The starting design is a nanobody modelled against small ribosomal subunit protein bS6, where it sits over a target loop and the neighbouring strands.

Target sequence: MREYEAMFIFHPELTEEKLEENVKAVEKIIQDNAKGRLNTEVLGKKTLAYPIRKVNEGYYVNYDFDAPPVAIDKIKAALKHSDNILRFIIFAKDSKK

Starting nanobody: QWQLVESGGGLVQAGGSLRLSCTASGFTLSYYPTGWYRQTAGNEREWVAFIISDGEILYADSVKGRFTISRDNAKNTVYLQMNSLKPEDTAVYYCAAVNEATNIVLHWGQGTPVTVSS

A model of the two together, with the target as the first chain:
């Protein structure tokens, strides 16, 4: 088990209800594959430095979780075609530098 | 400490060209999404052109086909070649380095003014 952090940027046009659904769907994907600690922080809507898929804003959500390294590829694969996720990045916390 | 220093701005006639330079010190520019913004009086800064983390280049619609962004890693410098300039391109141009994970600007240059006369 290693400590991971993930930053997700969700589509700015999601309603509050749809945003909550998408945030929880990502939580379930992480929990189903990692079976460890998970803490979720919704950071709110922010302006992007440069556009992603022609949008200039997004809802930022941070996931802090424990996982075996082998689970990371499975989590990425489960998220590959989500239209509601503009970007996500997962990194091990000891690689913060 | 991190610094971004722009140069190359000035006064130019409509239809003319300018090449802006932005040199980084204190960090390696190629490790970050990097690009250019501009700001006109009374308006927010708007993005113009970026080189993002996978090497993809993005242009704002208003500058496509006229502006070209490039980077020289050996000189730790990013460039903006501005051709076919219009009075609407008049602005202060800023270089920026961006946090890849958050897509939020880490550091701004001080800006270089560009004036395009009609």
């Amino acid at each position: 088990m290693r400590e991971y952090e993930a930053m997700f940027i969700f589509h700015p046009e999601l309603t509050e209800e749809k945003l909550e659904e998408n945030v929880k769907a990502v939580e379930k994907i992480i929990q189903d594959n990692a079976k460890g600690r998970l803490n979720t922080e919704v950071l709110g809507k922010k302006t992007l430095a440069y556009p992603i898929r022609k949008v200039n804003e997004g809802y930022y959500v941070n996931y802090d979780f424990d996982a075996p390294p082998v689970a990371i590829d499975k989590i990425k694969a489960a998220l590959k075609h989500s239209d509601n996720i503009l970007r996500f990045i997962i990194f091990a916390k000891d690689s913060k530098k | 400490q991190w610094q971004l220093v722009e140069s190359g701005g000035g006064l130019v006639q409509a239809g003319g060209s300018l090449r802006l330079s932005c040199t980084a010190s204190g960090f390696t520019l190629s490790y970050y999404p990097t690009g250019w913004y501009r700001q006109t009086a009374g308006n927010e800064r708007e993005w113009v052109a970026f080189i993002i983390s996978d090497g993809e280049i993005l242009y704002a619609d208003s500058v496509k086909g006229r502006f070209t962004i490039s980077r020289d890693n050996a000189k730790n410098t990013v460039y903006l070649q501005m051709n076919s300039l219009k009075p609407e391109d008049t602005a202060v141009y800023y270089c920026a380095a961006v946090n890849e994970a958050t897509n939020i600007v880490l550091h701004w240059g001080q800006g270089t003014p560009v004036t395009v006369s009609s």

Numbering is sequential along each chain, not by an antibody scheme. Binder residues P33, F50, I52, L58 and V98 gather around target Y50, while framework Y37 and W47 meet target A49 and P51, respectively. CDR3 hydrogen-bonds to the same loop and reaches target Y60 and R87 on the strands. All structures and binding changes here come from a prediction model's assessment of each variant, not from measurement. Each step substitutes residues in the best binder so far, called the reference.

## Step 1: A101S and N103T

In CDR3, A101 grazes target R87 and I89, while N103 packs against target L48 and Y50 and hydrogen-bonds to the backbone of A49 and Y50. The binder bearing both substitutions is predicted to engage the target less tightly than the reference does. No reliable pose emerges, but threonine may be too short to reproduce asparagine's bonds.

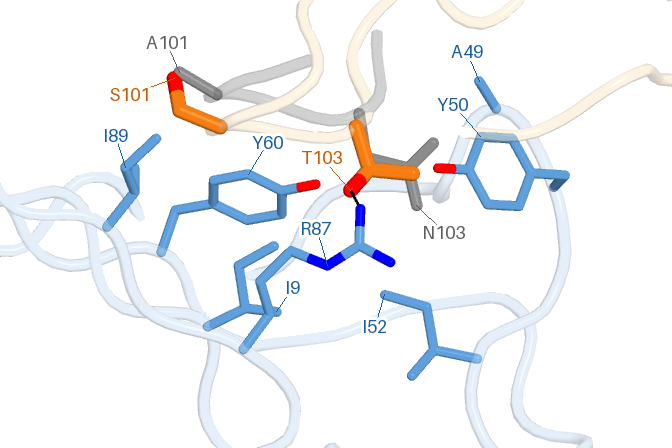
N103T and A101S, with old side chains in gray and new ones in orange, near target A49, Y50, R87 and I89 in blue. In every panel, a dashed line is a polar contact in that particular model; the discussion ignores those that don't recur across predictions.

## Step 2: L58F, A101D and I104P

L58 in CDR2 rests on target Y50, A101 lies by target R87 and I89, and I104 leans on target Y60. With these substitutions, the modelled hold on the target loosens. The placement is uncertain, though a charge near a hydrophobic surface or a proline constraining CDR3 could each be costly.

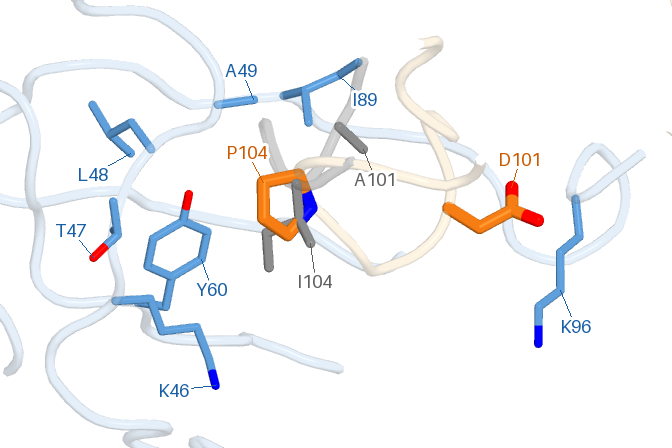
A101D and I104P, laid onto the earlier design's pose, near target T47, Y60 and I89.

## Step 3: I52M and V98W

Binder I52 touches target Y50, and V98 touches target A49 and Y50. The variant shows poorer predicted binding. It cannot be placed with confidence; tryptophan may crowd a space that suits valine, but its effect is not separated from methionine's.

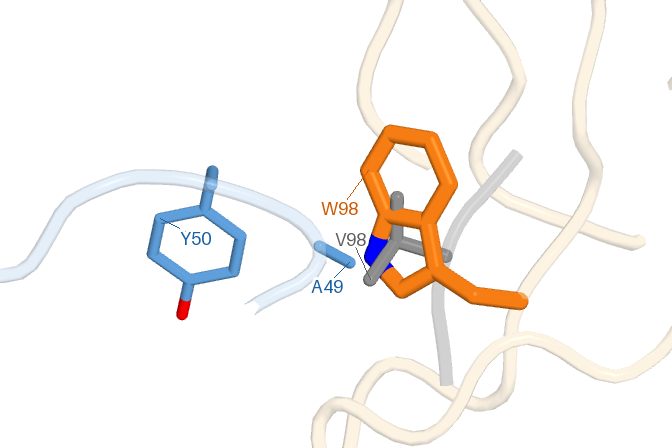
V98W beside target A49 and Y50.

## Step 4: I104Q

I104 offers target Y60 only nonpolar contact. Set against the reference, the variant is predicted to be far superior, and I104Q is carried forward. Glutamine hydrogen-bonds to target Y60 and the backbone of target T47. Its amide probably satisfies polar groups that isoleucine could only cover.

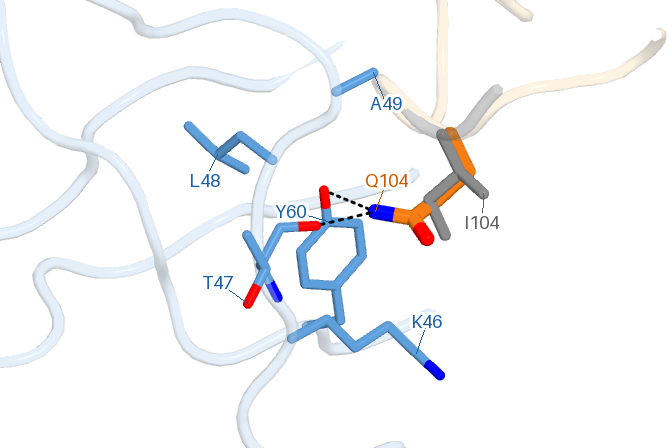
I104Q with target K46, T47, L48, A49 and Y60.

## Step 5: P33A and I52L

P33 in CDR1 and I52 in CDR2 both lie against target Y50. When these substitutions are introduced, the computed complex is weaker. Both replacements still touch that tyrosine, but binder T102 loses contact with target M7. Altered shapes around the ring may shift how CDR3 sits.

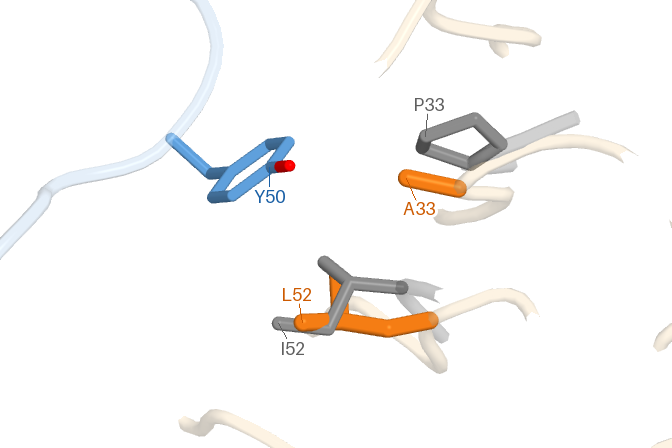
P33A and I52L around target Y50.

## Step 6: T102P and N103Q

T102 touches target M7 and bonds through its backbone to target Y60, while N103 grips the target loop from L48 to Y50. The result is expected to be a far looser binder than the reference. There is no dependable pose to inspect. Proline removes a backbone NH and glutamine moves the amide outward, so either could disrupt the hydrogen bonding.

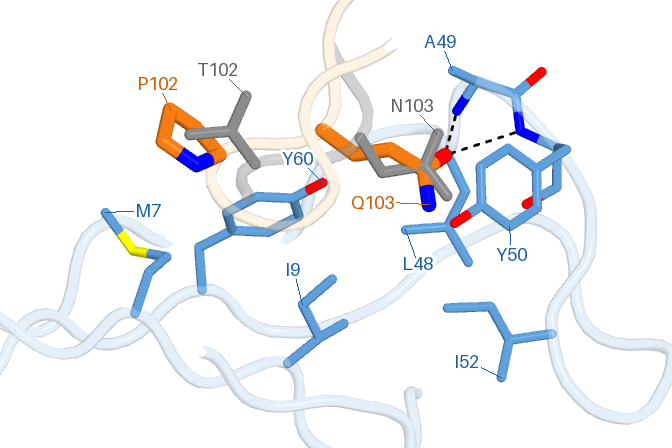
N103Q and T102P near target M7, A49, Y50 and Y60.

## Step 7: A101I and T102E

A101 now rests on target I89, and T102 contacts target M7 and Y60. The binder bearing this pair is predicted to engage the target more tightly, and it becomes the reference. I101 spreads over target M7, I89 and F91 and makes a backbone hydrogen bond to target R87. E102 keeps only the backbone bond to target Y60. Fuller coverage of the hydrophobic patch is a plausible cause, although neither substitution is isolated.

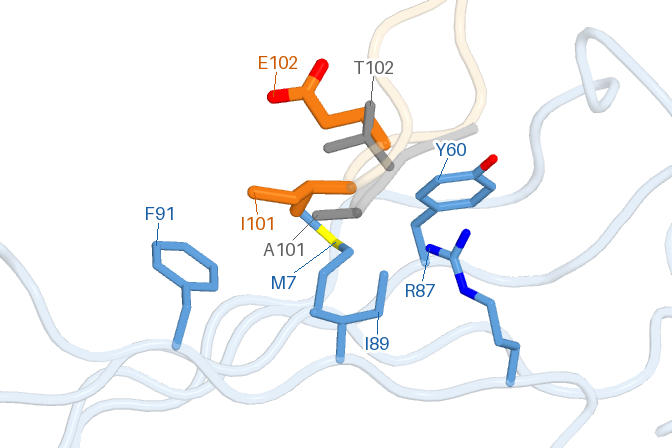
A101I and T102E with target M7, Y60, R87, I89 and F91.

## Step 8: L29I

L29 in CDR1 has no persistent contact with the target. With L29I, the computed hold is essentially unchanged, and the reference keeps leucine. Isoleucine makes no lasting contact either, which fits a conservative swap outside the interface.

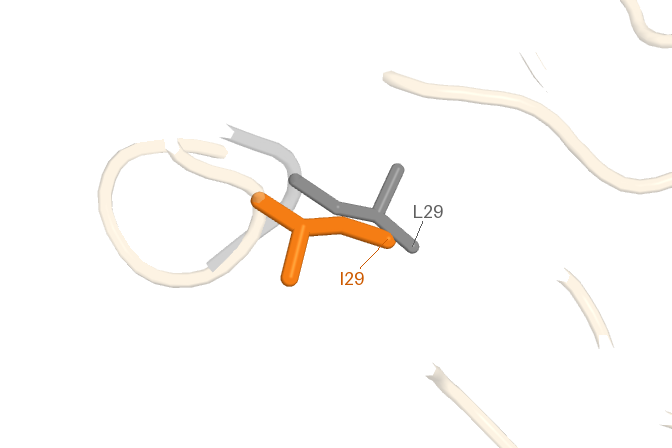
L29I, with no target residue close enough to draw.

## Step 9: E100L and Q104R

E100 bonds through its backbone to target R87, and Q104 bonds to target T47 and Y60. The variant shows much poorer predicted binding. L100 keeps the backbone bond and adds contact with target I89, but R104 only brushes target A49. Losing glutamine's bonds probably outweighs the added packing.

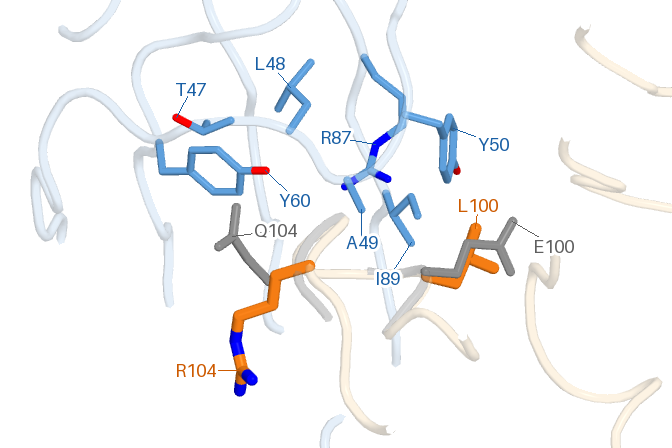
E100L and Q104R near target T47, A49, Y60, R87 and I89.

## Step 10: I101A and Q104I

I101 covers target M7, I89 and F91, and Q104 bridges target T47 and Y60. With both returned to their starting residues, modelled binding is far inferior to the reference's. A101 retains only the backbone bond to target R87, and I104 skims target A49 and Y60. The lost packing and lost hydrogen bonds likely both count.

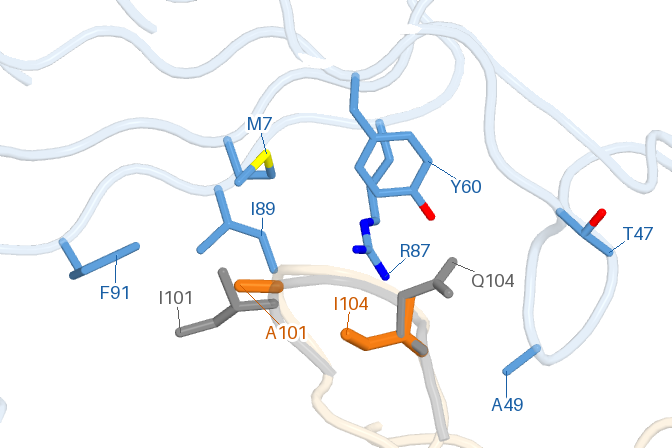
I101A and Q104I near target M7, T47, Y60, I89 and F91.

## Step 11: L58K, V98I and N103G

All three positions meet the target loop: L58 at Y50 and P51, V98 at A49 and Y50, and N103 from L48 to Y50. When the substitutions are introduced, the predicted complex is much weaker. Its geometry is unresolved. Glycine removes the amide that bonded to the loop, making it a reasonable suspect, but the other changes may contribute.

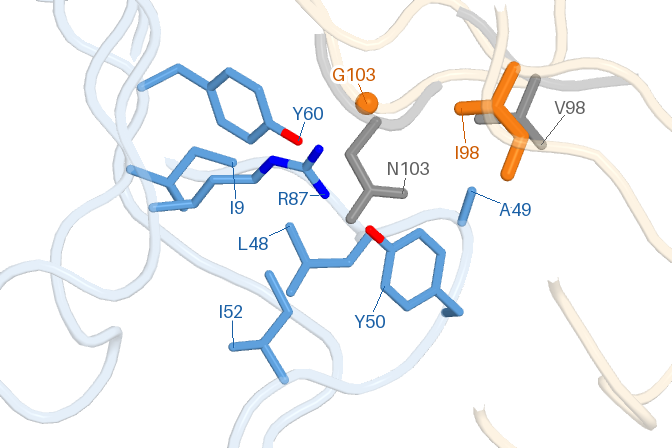
N103G and V98I near target L48, A49 and Y50.

## Step 12: N99S and E100A

N99 has no stable target contact, and E100 uses only its backbone to bond to target R87. The result is expected to be a tighter binder, and both substitutions are kept. S99 also lacks a steady partner and A100 keeps the same bond, so the contacts do not explain the gain.

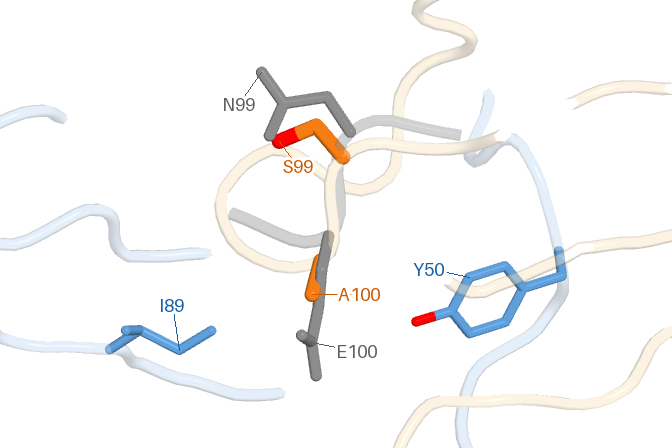
E100A and N99S near target Y50 and I89.

## Step 13: L29I

L29 still has no regular partner on the target in the updated reference. The binder bearing L29I is predicted to engage about as tightly as the reference does. Isoleucine again stays out of the interface and is not adopted.

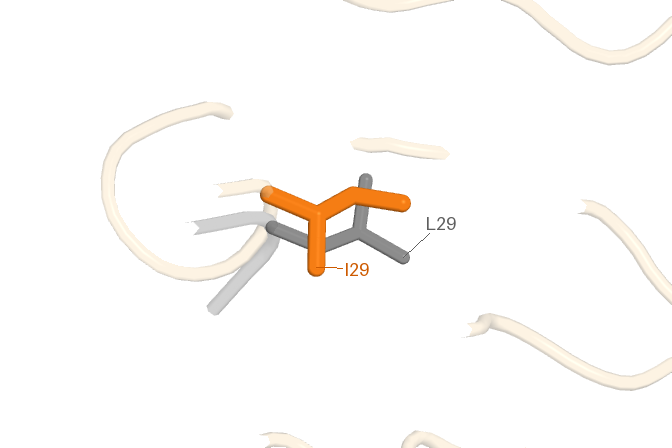
L29I, with no target residue within drawing range.

## Step 14: V98I and Q104I

V98 sits against target A49 and Y50, and Q104 bonds to target T47 and Y60. With isoleucine at both positions, the modelled hold loosens sharply. I98 keeps valine's partners, whereas I104 lies against target Y60 without either hydrogen bond. Together with step 4, this points to position 104 as the likely cause.

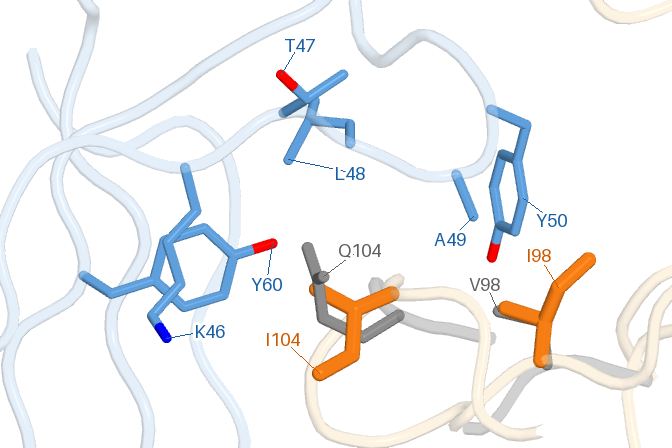
Q104I and V98I near target T47, A49, Y50 and Y60.

## Step 15: D54E, G55T and I101F

D54 and G55 in CDR2 make no sustained target contact. In this reference, I101 touches target F91 and bonds through its backbone to target R87. The variant shows better predicted binding, and all three substitutions are carried forward. F101 keeps that bond and lies across target E5, A6, M7, I89 and F91. The broad ring probably covers the strand surface better, though a CDR2 contribution cannot be excluded.

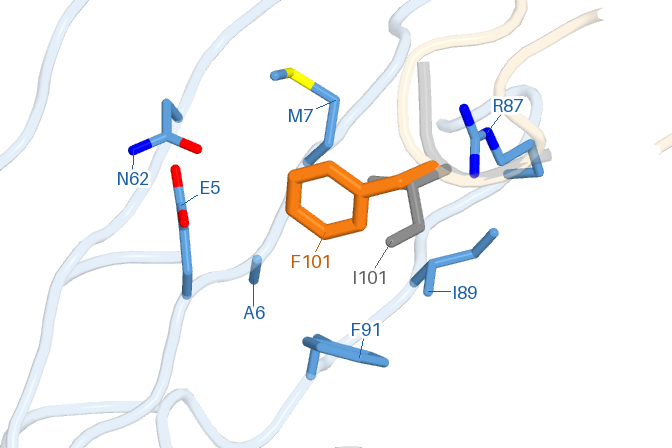
I101F with target E5, A6, M7, R87, I89 and F91.

## Step 16: E102L and Q104E

E102 makes a backbone bond to target Y60, and Q104 bonds to target T47 and Y60. Compared with the reference, the variant's computed binding is far inferior. L102 preserves its bond, but E104 only grazes target K46 and A49. Glutamate has glutamine's shape without its NH2 donor, which may explain why it fails to pair with the target backbone.

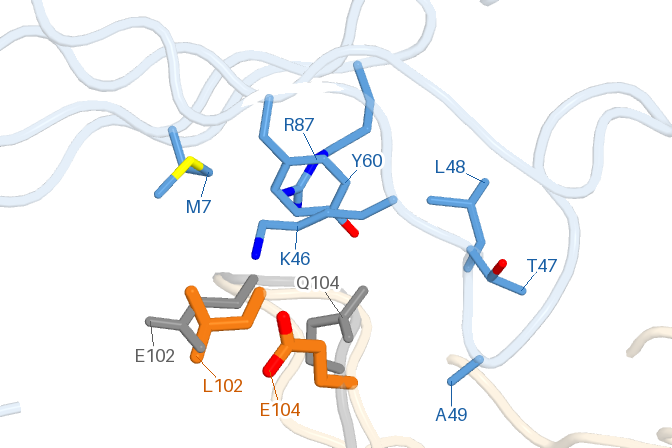
Q104E and E102L near target K46, T47, A49 and Y60.

## Step 17: F101R and E102L

F101 covers the patch around target M7, I89 and F91, and E102 bonds to target Y60. When this pair is introduced, the predicted complex is much weaker. Both backbone bonds survive, R101 forms a salt bridge with target E5, and L102 touches target M7. However, R101 packs only against target F91, suggesting that the charge pair cannot replace the ring's coverage. E102L may add to the loss.

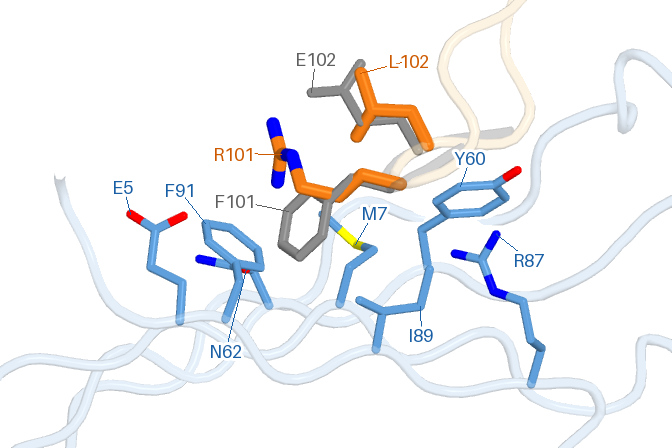
F101R and E102L near target E5, M7, Y60, I89 and F91.

## Step 18: A100E and F101R

A100 and F101 both bond through their backbones to target R87, and F101 spans the hydrophobic patch. The result is expected to be a looser binder than the reference. The backbone bonds remain, but R101 again packs only on target F91, this time without the salt bridge. Lost coverage is the likely common cost in both arginine variants.

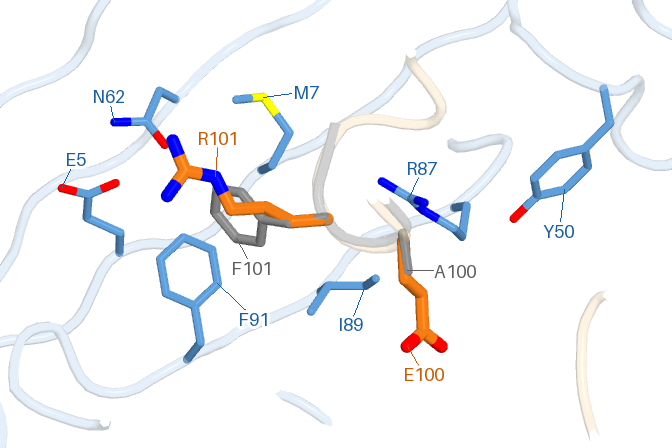
F101R and A100E near target E5, M7, R87, I89 and F91.

## The final design and what the target favors

The best design is the one from step 15, predicted to bind far better than the start and modelled with a confident interface. Relative to the start, it carries D54E, G55T, N99S, E100A, A101F, T102E and I104Q.

Final nanobody: QWQLVESGGGLVQAGGSLRLSCTASGFTLSYYPTGWYRQTAGNEREWVAFIISETEILYADSVKGRFTISRDNAKNTVYLQMNSLKPEDTAVYYCAAVSAFENQVLHWGQGTPVTVSS

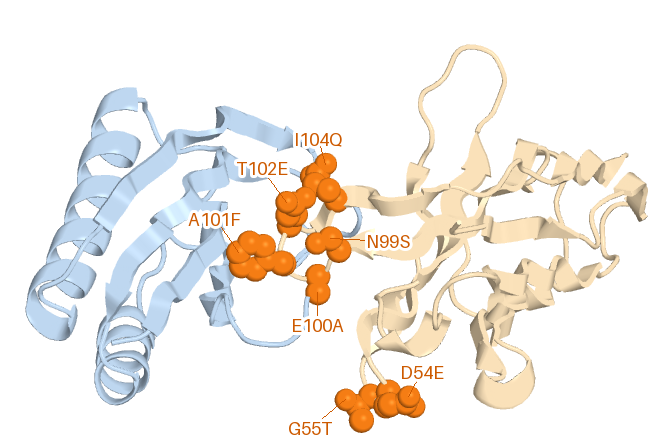
The final complex, with the target pale blue, the binder pale orange and side chains that differ from the start as orange spheres.

The predictions favor a binder that surrounds target Y50 while CDR3 engages the adjacent strands. The clearest preference is glutamine at binder position 104, a neutral amide that reaches target T47 and Y60 and the only substitution shown to help on its own. Position 101 appears to want a large hydrophobic side chain over target M7, I89 and F91, with phenylalanine the best of those tried. Positions 100 and 102 bond through their backbones, so their side-chain preferences are less certain.

Around the target loop, the predictions favor keeping binder N103 for its hydrogen bonds and P33, I52, L58 and V98 for their nonpolar fit, although these were only changed in combinations. Binder Y37, W47 and F50 supply aromatic contacts and were never varied. The modelled results argue against replacing Q104 with a charged or purely hydrophobic residue, putting a small or charged residue at 101, adding proline at 102 or 104, or adding bulk beside target Y50.